# Minibinder design review: a Bifidobacterium sterol carrier family protein

The target is a sterol carrier family protein from an unclassified Bifidobacterium.

Target sequence: MAAIREQDISKGMAALDAWRKVADAHRREPLEARLAFSPDGLPRNTWAMAVRYSLYLLENKAPGPGVEVRVAPWGAVKILDGPKSDPHNLTPPDVIELDPDVWLRLTCGLTKWDEEKNAGRISAVGERDNLSALLPLD

Starting binder: QSEEERLRKLKWYRAEVKIELENGKIIEFTAWRDRNDPSRFNIYADDDEEEEELKKEAEELGAPFAKRLYELIQQ

Predicted complex (target, then binder):
Amino acid sequence: MAAIREQDISKGMAALDAWRKVADAHRREPLEARLAFSPDGLPRNTWAMAVRYSLYLLENKAPGPGVEVRVAPWGAVKILDGPKSDPHNLTPPDVIELDPDVWLRLTCGLTKWDEEKNAGRISAVGERDNLSALLPLD
Amino acid sequence: QSEEERLRKLKWYRAEVKIELENGKIIEFTAWRDRNDPSRFNIYADDDEEEEELKKEAEELGAPFAKRLYELIQQ
Repeated sequence: MAAIREQDISKGMAALDAWRKVADAHRREPLEARLAFSPDGLPRNTWAMAVRYSLYLLENKAPGPGVEVRVAPWGAVKILDGPKSDPHNLTPPDVIELDPDVWLRLTCGLTKWDEEKNAGRISAVGERDNLSALLPLD
Repeated sequence: QSEEERLRKLKWYRAEVKIELENGKIIEFTAWRDRNDPSRFNIYADDDEEEEELKKEAEELGAPFAKRLYELIQQ
């Protein structure tokens, strides 16, 4: 299943833009404040669509079956080269799991990968567990 | 490490589900459930009508629906 339905792409773009606009007001704050940024005023659907559209951008930037990136509970994609999951060989993909606010901060460039990782906010299973080279998106 | 053990580090269960009905209709969706809080779940389907129907079934059936999703996403 695709990261975002084709009929929702324009909604996703608008949702990510809305999230980014609120985040941009905090760009010059100290790191601790930027890491704590998680806006309460945006609708649940805006969060979902911003996540789905940003994952769509990530998939386009780095296509492949190698790493599953999960932003629960809104979306997931597989990216980068590498072996597919194969039940016969028991070789599952590497998995990265992030909360939506963590992922969207990274997407918008409000925080960097190592800052979120050092704060304990990146869950990963497997060797390919660093997406810093692909971020920010847009 | 087993697949199950690897995935226990993650906060969420996730499953991609494809169901073929007796009339030949195919329903596809992704289901999410928090490992530690069964009341936290989400469904994302290929169209809005199917998604809303699946969400209603999840709310109306409660524990039986949650149990079926749990069984589907426990691999």

All structures and effects of edits described here are computed predictions, not measurements.

## Trial 1

W32F with Y44S is computed to be strongly unfavorable against the template, the best design so far and initially the starting binder. Binder W32, on strand 2, covers target R70, A72, P73, G75 and A76 and hydrogen-bonds to P73's backbone. Binder Y44, on strand 3, rests against target M1, R5 and R52. Both edits remove bulk and a hydrogen-bond donor, and no reliable pose emerges.

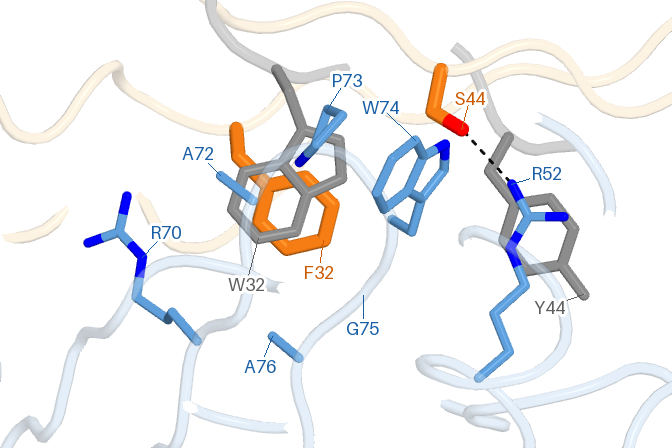
W32F and Y44S near target R52, R70 and P73, with old side chains gray, new ones orange and target residues blue. These views use one predicted model apiece and draw its polar contacts as dashes; the discussion ignores those that don't recur across predictions.

## Trial 2

W32F with Y44G also comes out far behind in the prediction. Position 44 now loses its side chain altogether, and the binder's placement is uncertain. Both trials share W32F, but neither isolates it.

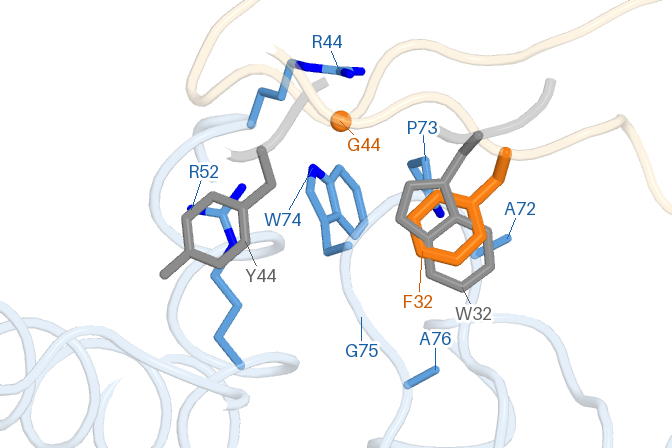
W32F and Y44G near target R52, P73 and W74.

## Trial 3

R6Q, K11L and Y44K give a large predicted loss. Binder R6, in helix 1, hydrogen-bonds to target P93's backbone, while loop residue K11 pairs with target D99. The edits remove both positive charges and add one near target R5 and R52, possibly causing repulsion. No dependable complex is predicted.

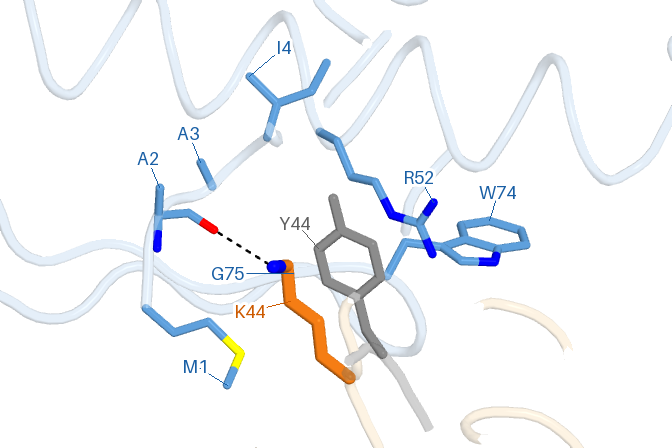
Y44K near target M1 and R52.

## Trial 4

With W12Y, Y44K and D48E, the modelled interaction gets much weaker. Binder W12, on strand 1, lies against target A72, P73 and E97, and D48, in helix 2, pairs with target R5. Tyrosine offers less surface and glutamate reaches farther, but without a credible pose neither can be separated from Y44K.

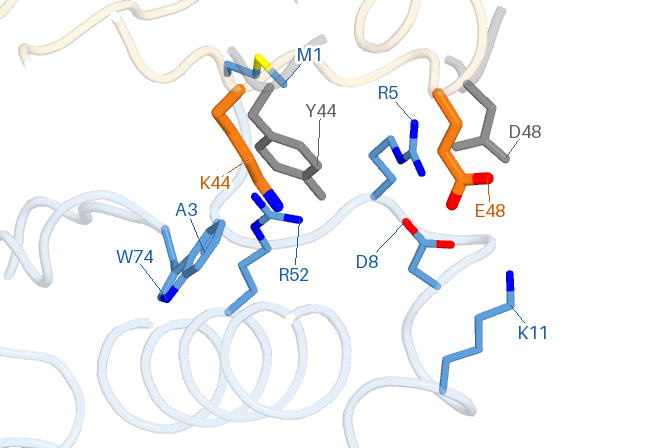
Y44K and D48E, overlaid on the template's pose, near target R5 and R52.

## Trial 5

R6T, K11D and F29Y make the binder far less likely to bind, by the model. Threonine lacks arginine's reach toward target P93, and aspartate could repel target D99. Binder F29, on strand 2, only grazes target M1. The pose is unresolved, so these explanations are tentative.

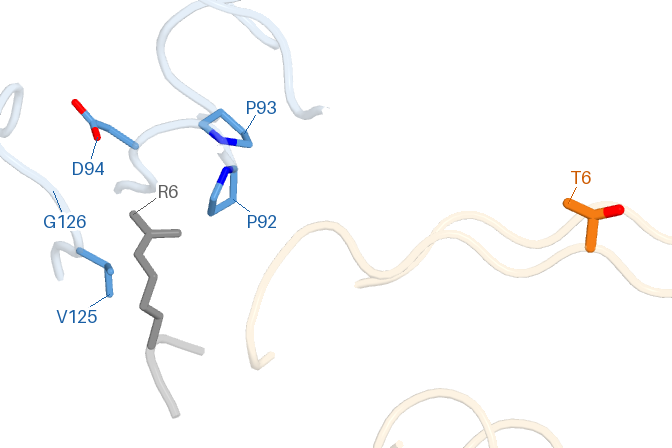
R6T, overlaid on the template's pose, near target P92, P93 and V125.

## Trial 6

R14F with Y44G comes out ahead in the prediction and becomes the template. On strand 1, binder F14 gives up arginine's salt bridge to target E68 but still contacts R70 and A76, plausibly fitting better without a positive charge beside R70. Binder G44 trades tyrosine's packing for a backbone hydrogen bond to target R52. Binder L7 also gains contact with target V95 and V125.

Y44G appears in trial 2 as well, so the difference lies in keeping W32, adding F14, or both.

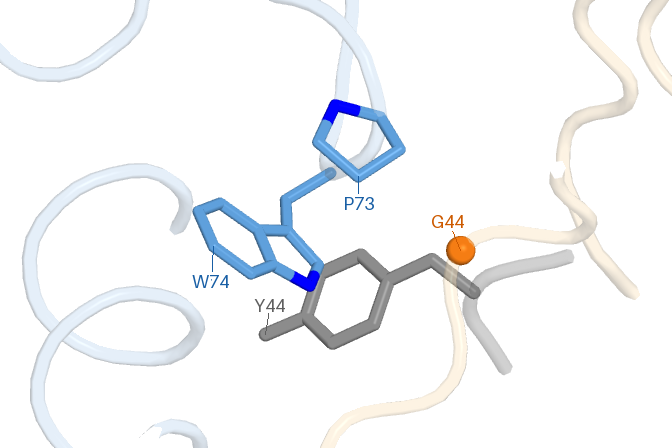
Y44G near target P73 and W74, with the old binder overlaid on the new pose.

## Trial 7

A large predicted loss follows R6M, W12Y and E51W. Methionine cannot make arginine's hydrogen bond to target P93, tyrosine shrinks the ring against target A72 and E97, and tryptophan removes a helix 2 salt bridge to target R44. With no settled pose, their contributions remain unclear.

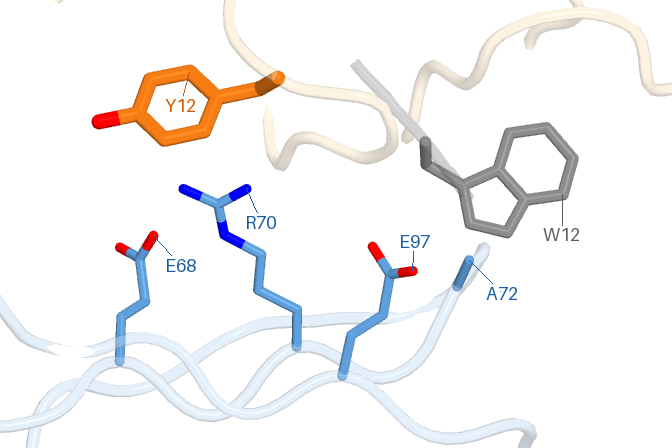
W12Y, overlaid on the template's pose, near target A72 and E97.

## Trial 8

L7Q, L10I and F29E are computed to be highly unfavorable. Binder L7, in helix 1, and L10, in the following loop, cover target V95 and V125. Polar glutamine and differently branched isoleucine may fit this hydrophobic patch poorly, while a charge at 29 could disturb the binder's fold. The model cannot place the variant reliably.

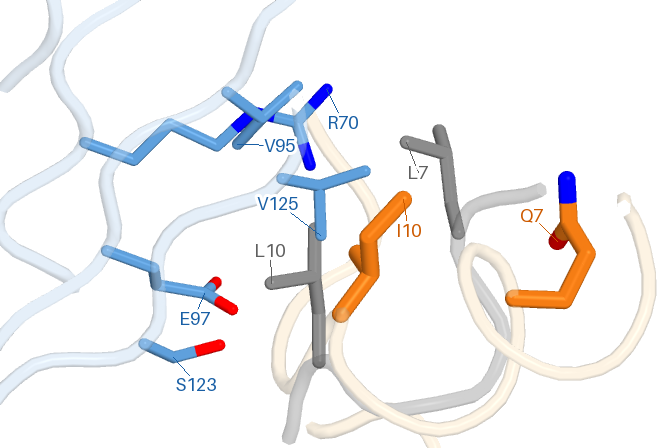
L7Q and L10I near target V95, E97 and V125.

## Trial 9

The modelled interaction weakens sharply with W32D and D47E. Aspartate cannot reproduce tryptophan's broad cover of target R70 through P73, and no trustworthy pose remains. Binder loop residue D47 only brushes target R44 and N45, making W32D the likelier cause.

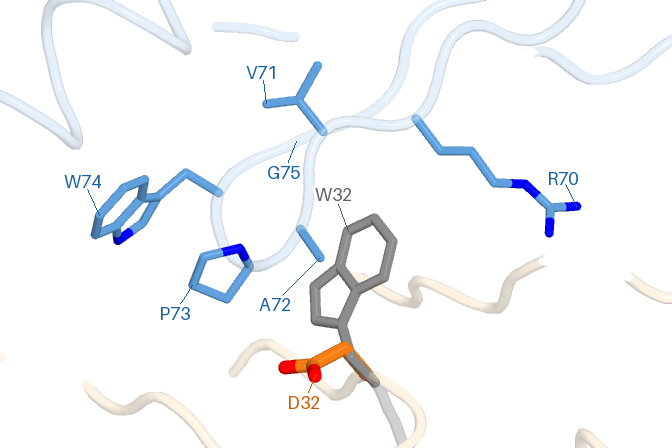
W32D, overlaid on the template's pose, near target R70 through G75.

## Trial 10

E16L with E51W falls far behind in the prediction. Binder position 16, on strand 1, still touches target M1, but W51 loses the salt bridge to target R44 and finds no lasting replacement. Binder L7 also leaves target V125, so the loss may extend beyond the edited sites.

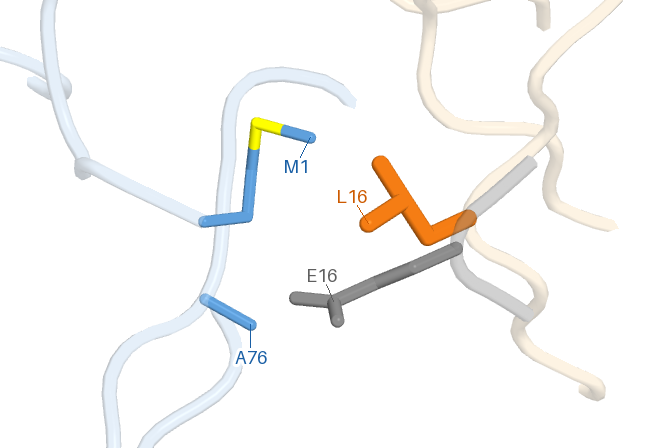
E16L near target M1 and A76.

## Trial 11

By the model, L10E with E51D is much less likely to bind. Binder L10 sits against target V95, E97, S123 and V125, so glutamate would bring a charge next to valines and another acid. Aspartate at 51 shortens the reach to target R44. No convincing pose is found.

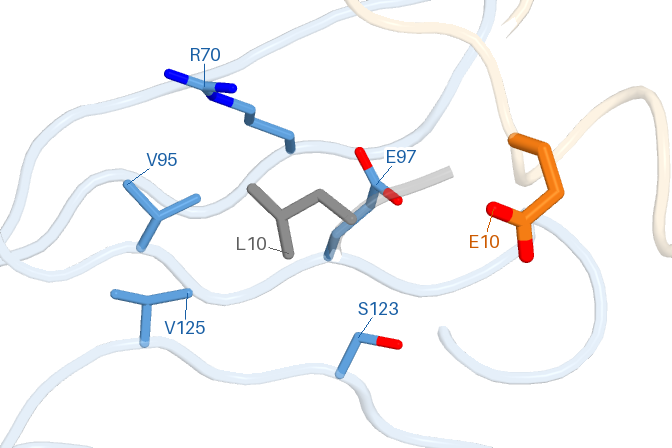
L10E, overlaid on the template's pose, near target V95, E97 and V125.

## Trial 12

K11N with E51Q produces a large predicted loss. Binder position 11 loses its backbone hydrogen bond to target E97, and Q51 replaces the salt bridge to target R44 with a probably weaker hydrogen bond. Binder L7 also slips off target V95 and V125.

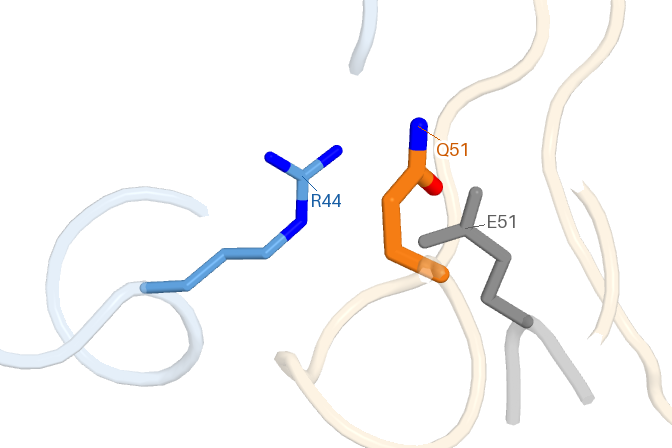
E51Q beside target R44.

## Trial 13

W32F, D46E and D48E are computed to be very unfavorable. Binder F32 keeps some packing but loses target V71, G75 and the hydrogen bond to P73. Binder loop residue E46 forms salt bridges with target R5, K11 and R52, yet approaches the like-charged D8. Binder E48 loses its pairing with target R44, and L7 again leaves the valines. The added salt bridges apparently do not compensate.

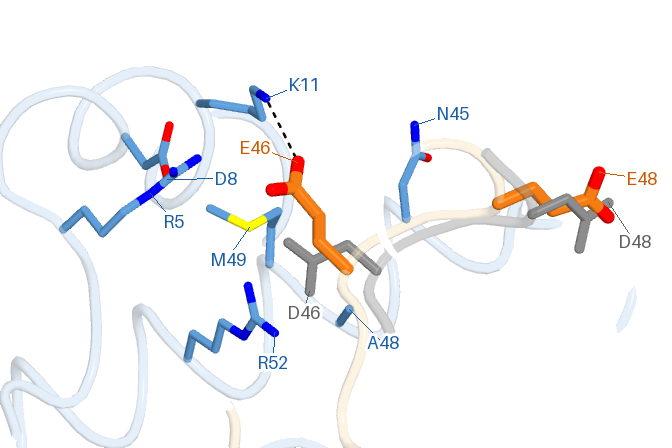
D46E and D48E near target R5, D8, K11 and R52.

## Trial 14

D46R with D47S yields a predicted gain, and both edits enter the template. Binder position 46 abandons target N45, M49 and its salt bridge with R52 to lie along target A2 through R5. Binder S47 also contacts target R5, while A45's backbone takes over the hydrogen bond to R52 from G44. Charge alone does not explain a gain beside these arginines; the loop's new packing may.

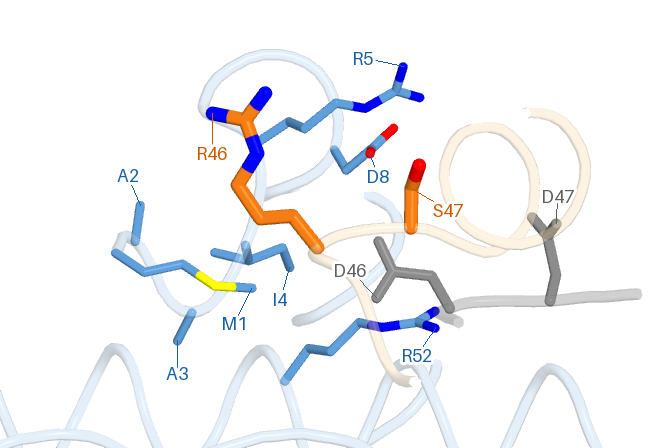
D46R and D47S near target M1 through R5, with the old binder overlaid on the new pose.

## Trial 15

With V17K, T30L and A45V, the modelled interaction gets stronger, and all are carried forward. On strand 2, binder L30 keeps target M1 and reaches G75, which W32 no longer touches. Binder V45 retains the backbone bond to target R52, and position 17, on strand 1, has no lasting contact before or after. Leucine's larger nonpolar surface is a plausible contributor, though not isolated.

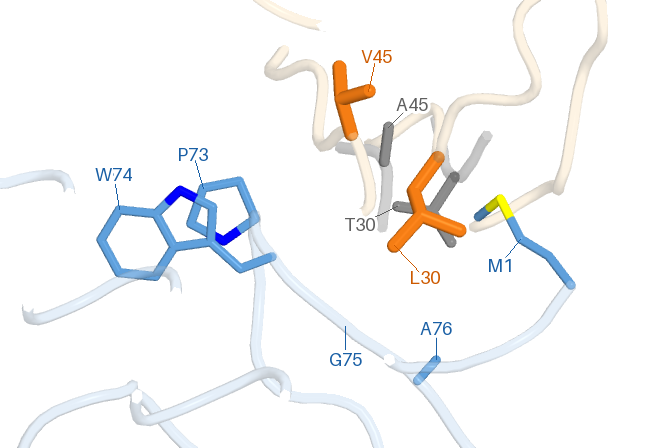
T30L and A45V near target M1, W74 and G75.

## Trial 16

K9P with I73M leaves the prediction essentially unchanged, so the template stays. Binder P9, in the loop after helix 1, adds contact with target V125 without evident benefit. Position 73, in helix 3, stays off the interface.

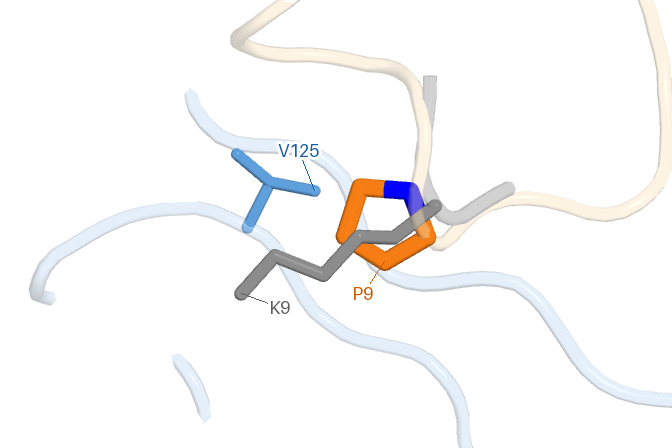
K9P beside target V125.

## Trial 17

E3D, F29L and W32M come out far behind in the prediction. Binder D3, in helix 1, still touches target P92, and L29 loses only a marginal contact with M1. Binder M32 retains just target A72, losing the other packing and the P73 hydrogen bond. Hydrophobicity alone seems a poor substitute for tryptophan's flat ring and NH.

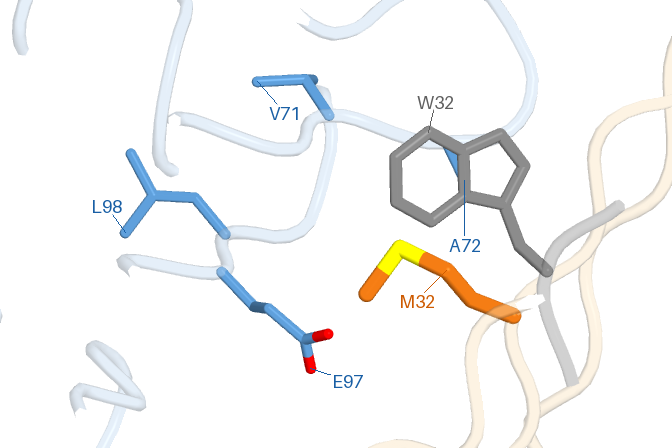
W32M near target V71 and A72, with the old binder overlaid on the new pose.

## Trial 18

R6Q, S47P and E51N are a large predicted loss. Glutamine shortens the side chain that meets target P92 and P93, proline constrains the loop beside target R5, and asparagine removes a charge near target R44 and R52. The pose is too uncertain to distinguish these effects.

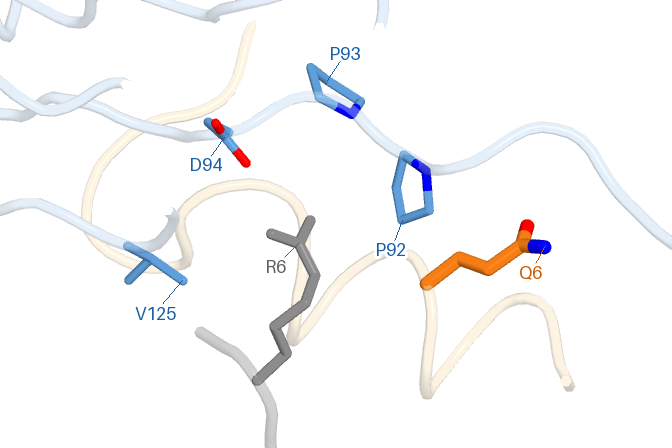
R6Q, overlaid on the template's pose, near target P92 and P93.

## What the predictions favor

The best design, from trial 15, carries R14F, V17K, T30L, Y44G, A45V, D46R and D47S. It is predicted to be far ahead of the start, with a confidently modelled interface.

Final binder: QSEEERLRKLKWYFAEKKIELENGKIIEFLAWRDRNDPSRFNIGVRSDEEEEELKKEAEELGAPFAKRLYELIQQ

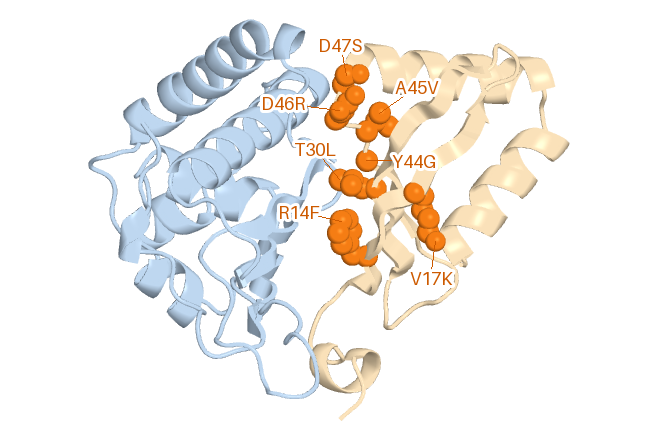
The final complex, with the target pale blue, the binder pale orange and changed side chains as orange spheres.

The predictions favor broad aromatic cover of target R70 through A76, supplied by binder W12, F14 and W32, with W32 also hydrogen-bonding to P73's backbone. Target V95 and V125 suit leucines at binder 7 and 10, and target P92 and P93 suit arginine at 6. Backbone hydrogen bonds from binder K11 and W12 engage target E97.

Near the target's N-terminus, the favored arrangement has leucine at 30 against M1, glycine at 44, and R46 and S47 against R5. Binder acids D48 and E49 pair with target R52 and R5, respectively.

The predictions argue against smaller residues at 12 or 32, polar replacements for L7 or L10, and replacing R6, K11 or E51. Every such variant loses heavily in the model, though always alongside other edits, so each individual preference remains an inference.